Engineer: How does a nanobody grip a helical surface where acidic and basic side chains lie among hydrophobic ones? That is the problem posed by our target, a Roadblock/LAMTOR2 domain-containing protein.

Target sequence: MNEITSTLNDYLVTTKSTSALILNGKGKLITSLHIDYGDSIAAMSAAILSMSEKFVSDLEKGSLKQLFLKTTEGVVIGNKINSSNFVIAFTKDGTNLGLLMRTTDELSAELGKNSLLK

Starting nanobody: QVQLVESGGGVVQTGDSLMLSCTVSGHTSDVYNAGWFRQTPRKQREFVAAIYLLTGRTIYGNSVKGRFTVSRDNAKNMVYLRMNSLKPEDTAVYFCAVNRLGLKLLTEEEDVDYWGQGTQVTVSS

Backbone model:
């Protein structure tokens, strides 16, 4: 868990993101950084990710890799870590989207190496 | 297009301390990781220490943990290695190294994008 939190902190600093959370496919919060009430956010995230996975599968576009939501207050970005776990981050500064998308890919790859995330 | 210049090497006695410096210059945007490796004539380059430049997060090789400290000064584009309690086994050429990769700390020789020329450290018994 300490290494997971350290990696999340490196990610937040690198991408200028405000907060992040890790959840499983059932919407259970695994851990978070700078989020109050993460359990409800994890549940909502799981619902959106599940619907998105079904949608891309039904369209025969493979499996979900990354979800990107541009909002009036910033960006919500999420990656599948593996079949069981997901990471979601919240960024108010969307000025370097290429860095955000690439670093989020790197985050999910690095998290997938951790035995606590299967 | 990144240049690394090490300094601070020399000859010291067992038990002494020494600080190595590395100046990082050139096109340094997206340089996220820095570290130190060392080489003796009979071995491959050995990982010593690494630092994530934006947060200061560090990792150390087992043989130096507790004795060496890696640090950085981002305003000066400098990376440092403070070596305490030096032993004859620490005698080696020390190389500064960086890469442009994101979140993985630079612990593997194959992940290095740019090397310095190295600085010799010799620890006398």
């Amino acid at each position: 868990m300490n290494e997971i939190t350290s990696t999340l902190n490196d990610y937040l600093v690198t991408t200028k993101s405000t907060s992040a959370l890790i959840l499983n496919g059932k919407g259970k919060l695994i851990t978070s950084l700078h989020i109050d009430y993460g359990d409800s956010i994890a549940a909502m995230s799981a619902a959106i990710l599940s619907m998105s996975e079904k949608f891309v599968s039904d369209l025969e576009k493979g499996s979900l890799k990354q979800l990107f939501l541009k909002t009036t207050e910033g960006v919500v970005i999420g990656n599948k870590i593996n079949s069981s776990n997901f990471v979601i981050a919240f960024t108010k500064d969307g000025t370097n989207l290429g860095l955000l998308m690439r670093t989020t890919d790197e985050l999910s790859a690095e998290l997938g190496k951790n035995s606590l995330l299967k | 297009q990144v240049q690394l210049v090490e300094s601070g090497g020399g000859v010291v006695q067992t038990g002494d301390s020494l600080m190595l410096s590395c100046t990082v210059s050139g096109h340094t945007s997206d340089v996220y990781n820095a570290g130190w490796f060392r080489q003796t004539p009979r071995k491959q380059r050995e990982f010593v220490a690494a630092i994530y430049l934006l947060t200061g997060r560090t990792i150390y090789g087992n043989s130096v943990k507790g004795r060496f400290t890696v640090s950085r000064d981002n305003a000066k584009n400098m990376v440092y290695l403070r070596m305490n309690s030096l032993k004859p086994e620490d005698t080696a050429v020390y190389f500064c190294a960086v890469n442009r990769l994101g979140l993985k700390l630079l612990t593997e020789e194959e992940d290095v994008d740019y090397w310095g020329q190295g600085t010799q450290v010799t620890v006398s018994s």

Analyst: It has to cover the nonpolar patches while accommodating the charges around them. Every structure and outcome here is computed, and no binding has been measured. Numbering runs sequentially along each chain, without an antibody scheme. Each mutant is compared with the parent, the best design so far.

Engineer: We begin with Leu54Ile in CDR2 and Gly102Pro in CDR3. Leu54 rests against target Thr14, and the Gly102 backbone hydrogen-bonds to target Glu106. What happens?

Analyst: The mutant ranks far better and becomes the parent. Ile54 reaches target Val13 as well as Thr14, while Pro102 trades the hydrogen bond for packing against target Arg102 and Thr103. Binder Lys104 gains contact with target Glu106, and binder Tyr32 eases away from target Thr14. Proline may stiffen the loop while adding nonpolar surface, but neither mutation can be credited alone.

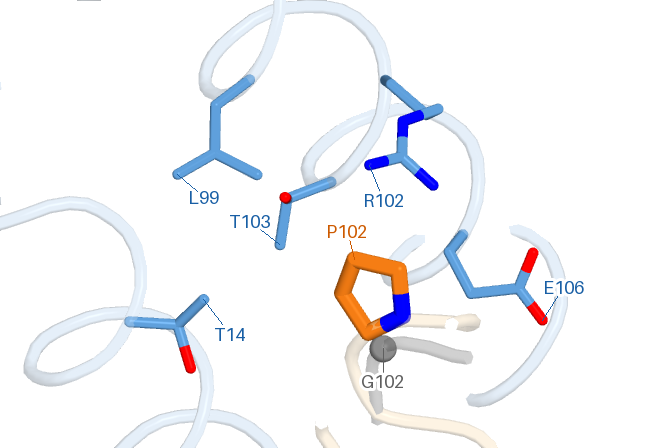
Gly102Pro near target Arg102, Thr103 and Glu106, with the old residue gray, the new one orange and the target's residues blue. Dashes in these pictures mark polar contacts in a single prediction; only those that persist from model to model count as bonds in the text.

Engineer: What about Thr55Ile with Pro102Ala? Thr55 hydrogen-bonds to target Asp10 and lies against it and Val13; Pro102 meets target Arg102 and Thr103.

Analyst: That pair is predicted to impair binding greatly, and no reliable pose emerges. Isoleucine lacks the hydroxyl and alanine lacks the ring, so either loss could matter.

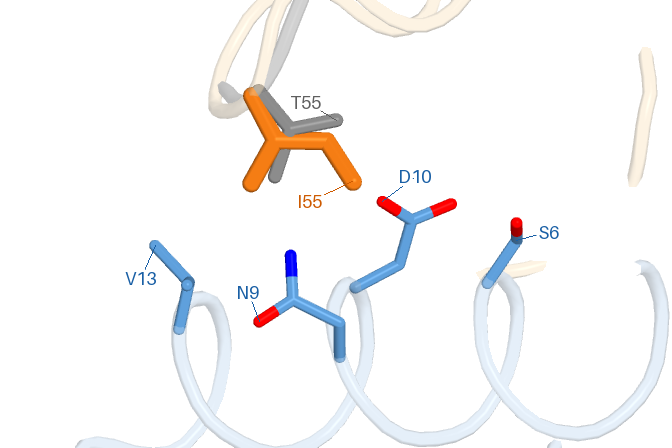
Thr55Ile overlaid on the parent's pose, near target Asp10 and Val13.

Engineer: And Tyr32Phe with Arg57Asn? Tyr32, in CDR1, only grazes target Thr14, Leu99 and Arg102. Arg57, in CDR2, touches target Ser6 and forms a salt bridge with Asp10.

Analyst: It ranks far worse, with the binder's placement uncertain. Short, neutral asparagine cannot make that salt bridge, a plausible cause, although the tyrosine hydroxyl disappears too.

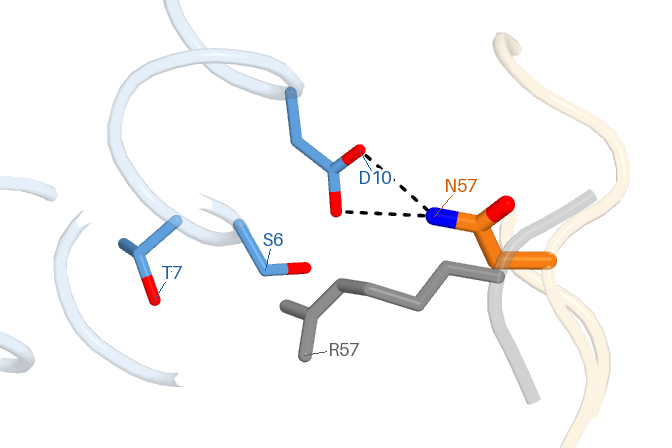
Arg57Asn near target Ser6, Thr7 and Asp10.

Engineer: Suppose Tyr32Arg puts a charge at that lightly touching position, while Arg57Thr replaces the partner of target Asp10?

Analyst: Predicted binding suffers badly, and there is no dependable pose. An arginine elsewhere apparently cannot compensate, and at position 32 it might be repelled by target Arg102.

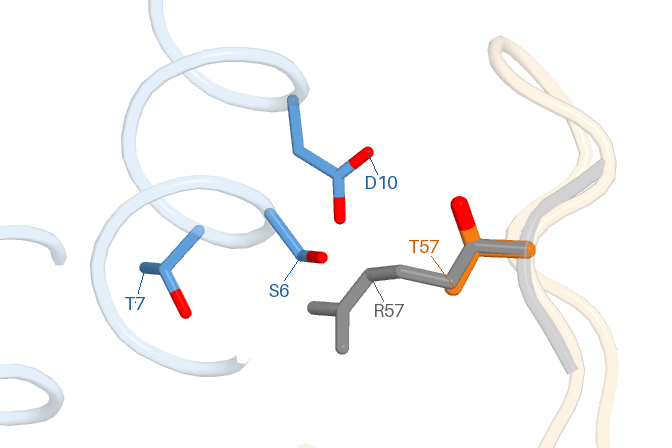
Arg57Thr placed on the parent's pose, beside target Ser6, Thr7 and Asp10.

Engineer: How do Tyr52Val and Ile54Thr fare in CDR2? Tyr52 leans on target Asp10 and hydrogen-bonds to Thr14, while Ile54 covers target Val13 and Thr14.

Analyst: They rank far below the parent. Val52 still touches target Asp10 but loses the hydrogen bond, and Thr54 merely brushes target Val13 and Thr14. Other contacts shift: binder Tyr32 and Pro102 settle against target Thr14, and the binder's Leu103 backbone hydrogen-bonds to target Glu106, while binder Arg57 and Lys104 lose packing. Those gains seem too little to offset a looser CDR2 fit.

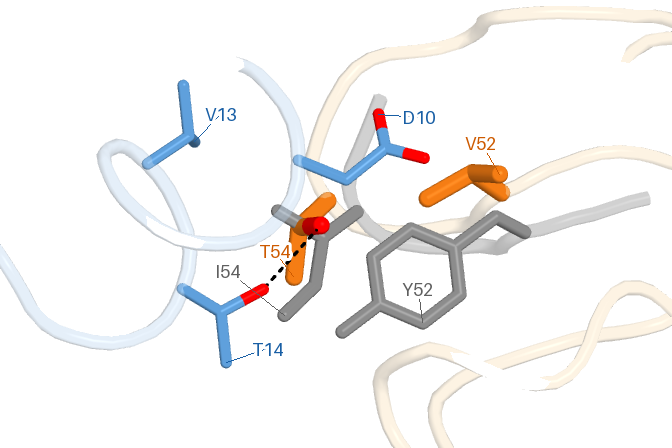
Tyr52Val and Ile54Thr near target Asp10, Val13 and Thr14.

Engineer: Take Tyr32Gly with Tyr52Ile. The former tyrosine skims the target, and the latter contacts target Asp10 and Thr14.

Analyst: The mutant ranks far worse and cannot be placed with confidence. Like valine, isoleucine has no hydroxyl for target Thr14, and removing both aromatic rings may also leave the loops less supported.

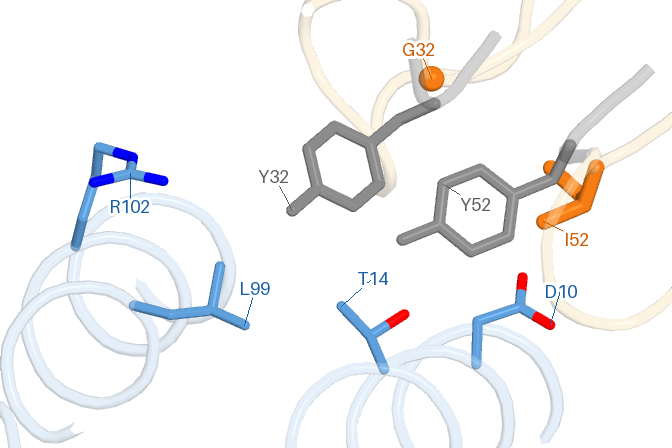
Tyr52Ile and Tyr32Gly with target Asp10, Thr14, Leu99 and Arg102.

Engineer: What of Arg57Tyr with Pro102Glu, changing the salt bridge to target Asp10 and the ring against target Arg102 and Thr103?

Analyst: Binding is predicted to be much impaired, with no trustworthy pose. Glutamate could in principle pair with target Arg102, but it also brings negative charge near target Glu106, and tyrosine offers Asp10 no countercharge.

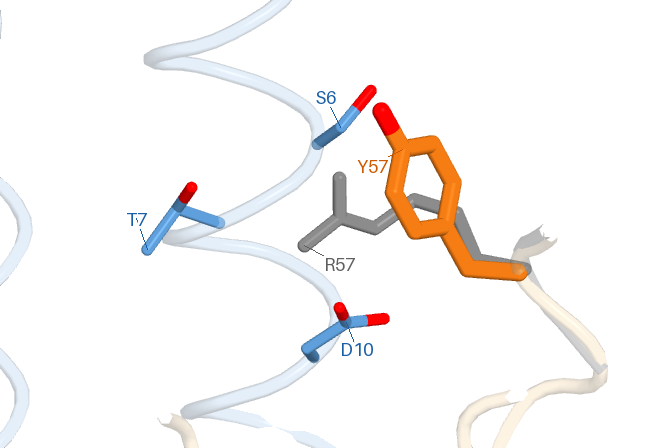
Arg57Tyr overlaid on the parent's pose, near target Ser6, Thr7 and Asp10.

Engineer: Arg57Gln and Pro102Tyr alter those same contacts, using a long polar side chain and an aromatic ring. How do they rank?

Analyst: Far worse, and the pose is unresolved. Glutamine can donate hydrogen bonds but is neutral, and tyrosine may be too bulky for proline's place.

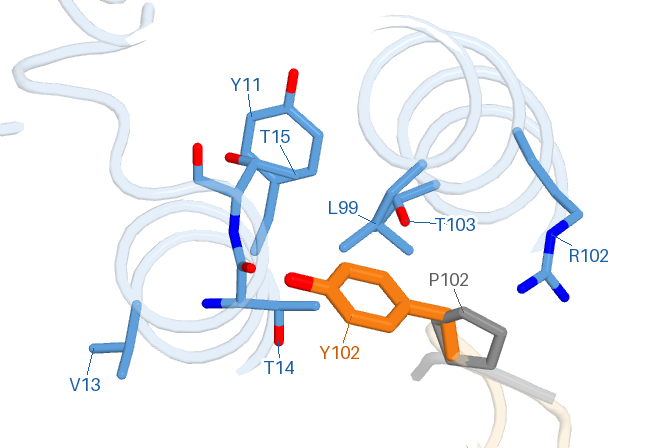
Pro102Tyr on the parent's pose, among target Thr14, Leu99, Arg102 and Thr103.

Engineer: Consider Thr55Asp with Arg57Lys. Both original residues engage target Asp10, by hydrogen bond and salt bridge respectively.

Analyst: The combination is predicted to impair binding severely, leaving no credible pose. Lysine keeps the charge, but Asp55 would put a carboxylate beside the target's own. That likely repulsion prevents a verdict on lysine alone.

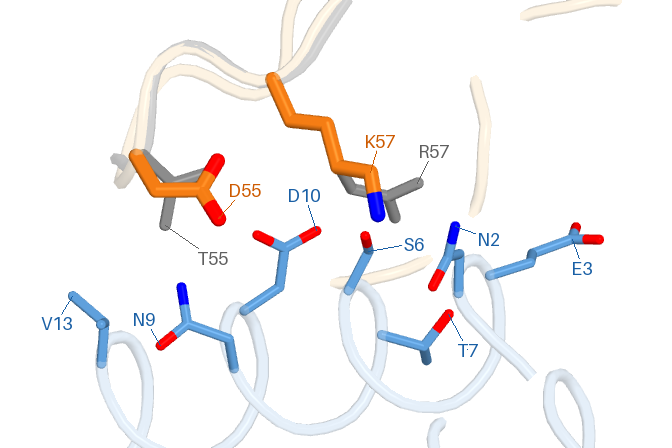
Thr55Asp and Arg57Lys overlaid on the parent's pose, near target Glu3, Ser6, Asp10 and Val13.

Engineer: What follows from Tyr32Thr with Leu103Asn? Tyr32 makes only glancing contact, while Leu103, in CDR3, nestles among target Asp10, Tyr11, Thr103, Glu106 and Leu107.

Analyst: The mutant ranks far lower, and its placement is doubtful. Leucine fills a partly hydrophobic space between helices, where burying a polar amide is probably costly.

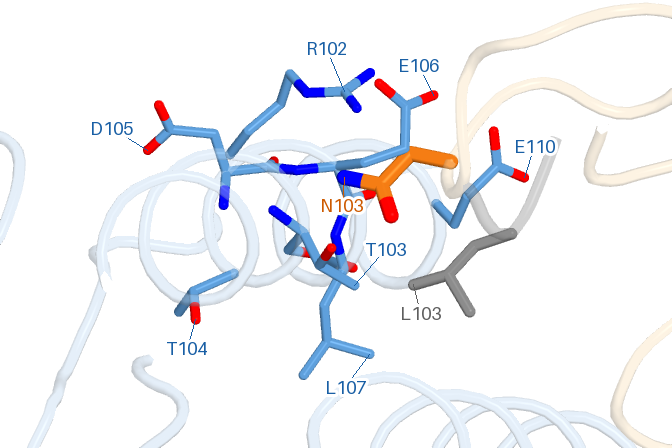
Leu103Asn on the parent's pose, near target Thr103, Glu106 and Leu107.

Engineer: And Pro102Arg with Leu103Phe? Proline lies against target Arg102 and Thr103, with leucine alongside, reaching target Tyr11 and Leu107.

Analyst: Predicted binding is greatly impaired, and no convincing pose is found. The new arginine could repel target Arg102, while phenylalanine, though hydrophobic, may not fit.

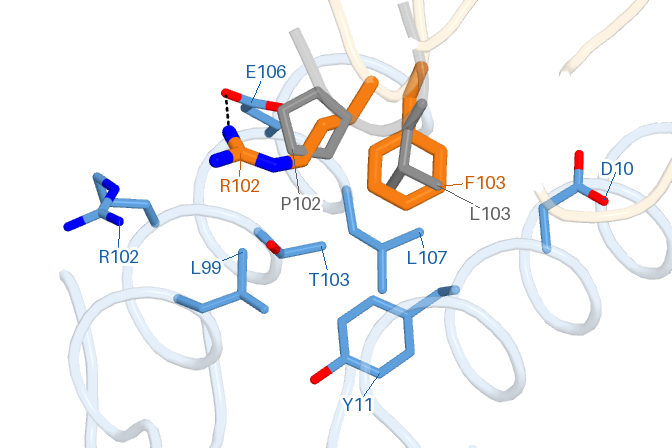
Pro102Arg and Leu103Phe near target Tyr11, Arg102, Thr103 and Leu107.

Engineer: What if Leu103Phe comes with Arg57Tyr, so that aromatics replace both the leucine between the helices and the arginine at target Asp10?

Analyst: This ranks far worse too, without a reliable pose. Binder Pro102 is intact, but the missing salt bridge means phenylalanine still cannot be singled out.

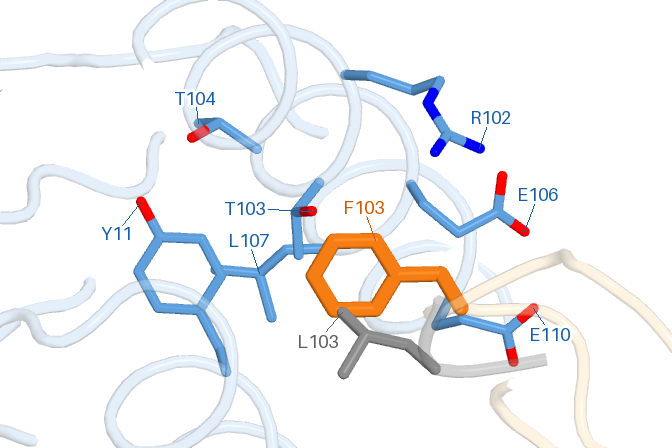
Leu103Phe placed on the parent's pose, near target Tyr11, Thr103, Glu106 and Leu107.

Engineer: How about Tyr32Leu with Leu103Gln, changing the light contact at target Leu99 and the packing around target Tyr11 and Leu107?

Analyst: The prediction is for heavily impaired binding, with the pose in doubt. Glutamine is longer than asparagine but likewise polar, which probably suits those nonpolar neighbors poorly. The effect of Tyr32Leu is inseparable from it.

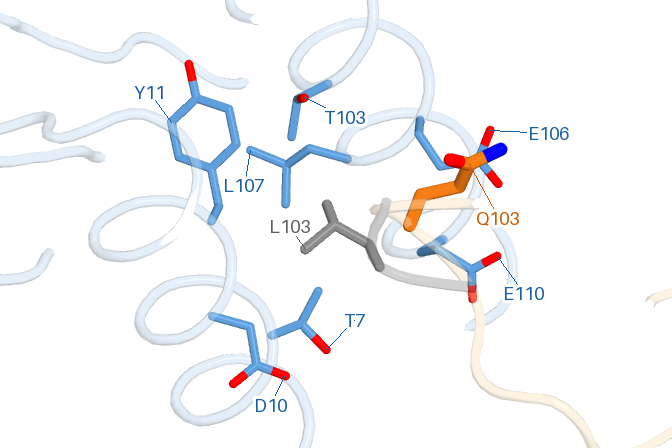
Leu103Gln overlaid on the parent's pose, near target Asp10, Tyr11, Thr103 and Leu107.

Engineer: What do Ile54Val and Lys104Arg do? Ile54 touches target Val13 and Thr14. Lys104, in CDR3, packs against target Glu106 and forms a salt bridge with it, close to the like charge of target Lys113.

Analyst: The mutant ranks better and becomes the parent. Val54 retains contact with target Val13 but gives up Thr14. Arg104 pairs with both target Glu106 and Glu110, though Lys113 remains nearby. Its broad guanidinium group plausibly spans the acids more easily than lysine's amine, but the valine may contribute too.

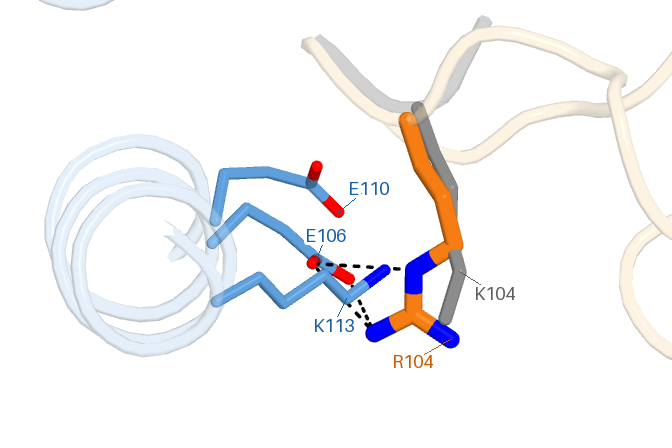
Lys104Arg with target Glu106, Glu110 and Lys113.

Engineer: From that parent, what about Arg57Leu with Leu103Asn? Arg57 now forms salt bridges with target Glu3 and Asp10, and Leu103 keeps its place by target Tyr11 and Leu107.

Analyst: It ranks far worse and yields no dependable pose. The mutations remove a charge from an acidic neighborhood and add polarity to a largely nonpolar one, and either could be responsible.

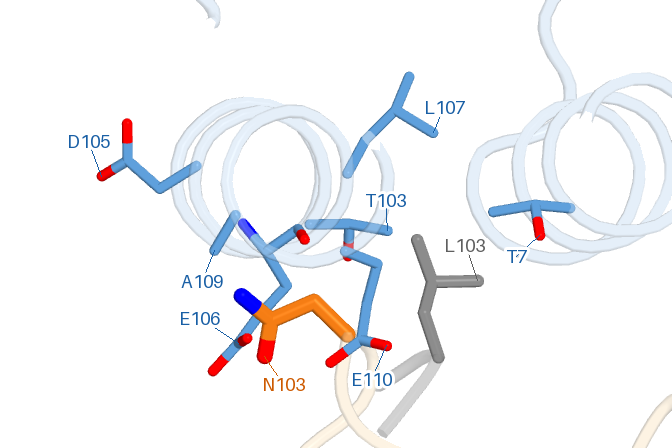
Leu103Asn on the parent's pose, beside target Thr103, Glu106 and Leu107.

Engineer: Which design comes out best overall?

Analyst: The one carrying Leu54Val, Gly102Pro and Lys104Arg relative to the start. It ranks far better than the starting nanobody, and its predicted interface is confident.

Final sequence: QVQLVESGGGVVQTGDSLMLSCTVSGHTSDVYNAGWFRQTPRKQREFVAAIYLVTGRTIYGNSVKGRFTVSRDNAKNMVYLRMNSLKPEDTAVYFCAVNRLPLRLLTEEEDVDYWGQGTQVTVSS

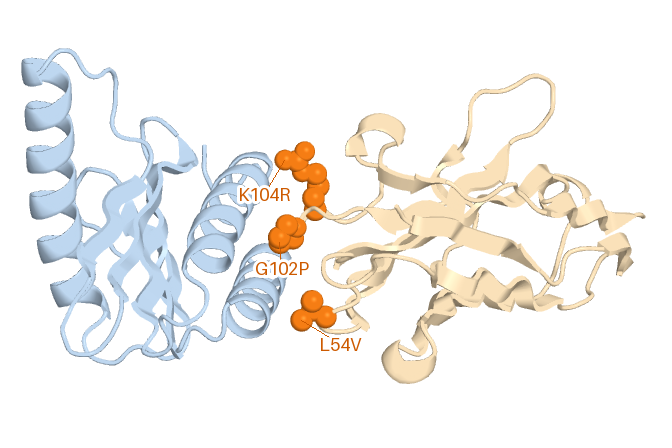
The whole final complex, with the target pale blue, the binder pale orange and side chains that differ from the start as orange spheres.

Engineer: So what does this target want from a binder?

Analyst: In CDR2, the predictions favor Tyr52 hydrogen-bonding to target Thr14, a compact hydrophobic residue at 54 against target Val13, Thr55 offering a hydroxyl to target Asp10, and Arg57 pairing with target Glu3 and Asp10. In CDR3, they favor Pro102 against target Arg102 and Thr103, Leu103 between the helices, and Arg104 across target Glu106 and Glu110.

They disfavor mutants that remove the charge at binder position 57, lose the hydroxyl at 52 or 55, replace Pro102, or make 103 polar or aromatic. Binder Tyr32 contributes little contact, yet every mutant replacing it ranks far worse, always alongside another interface change. Because all the mutations come in pairs, these preferences for individual positions remain inferences.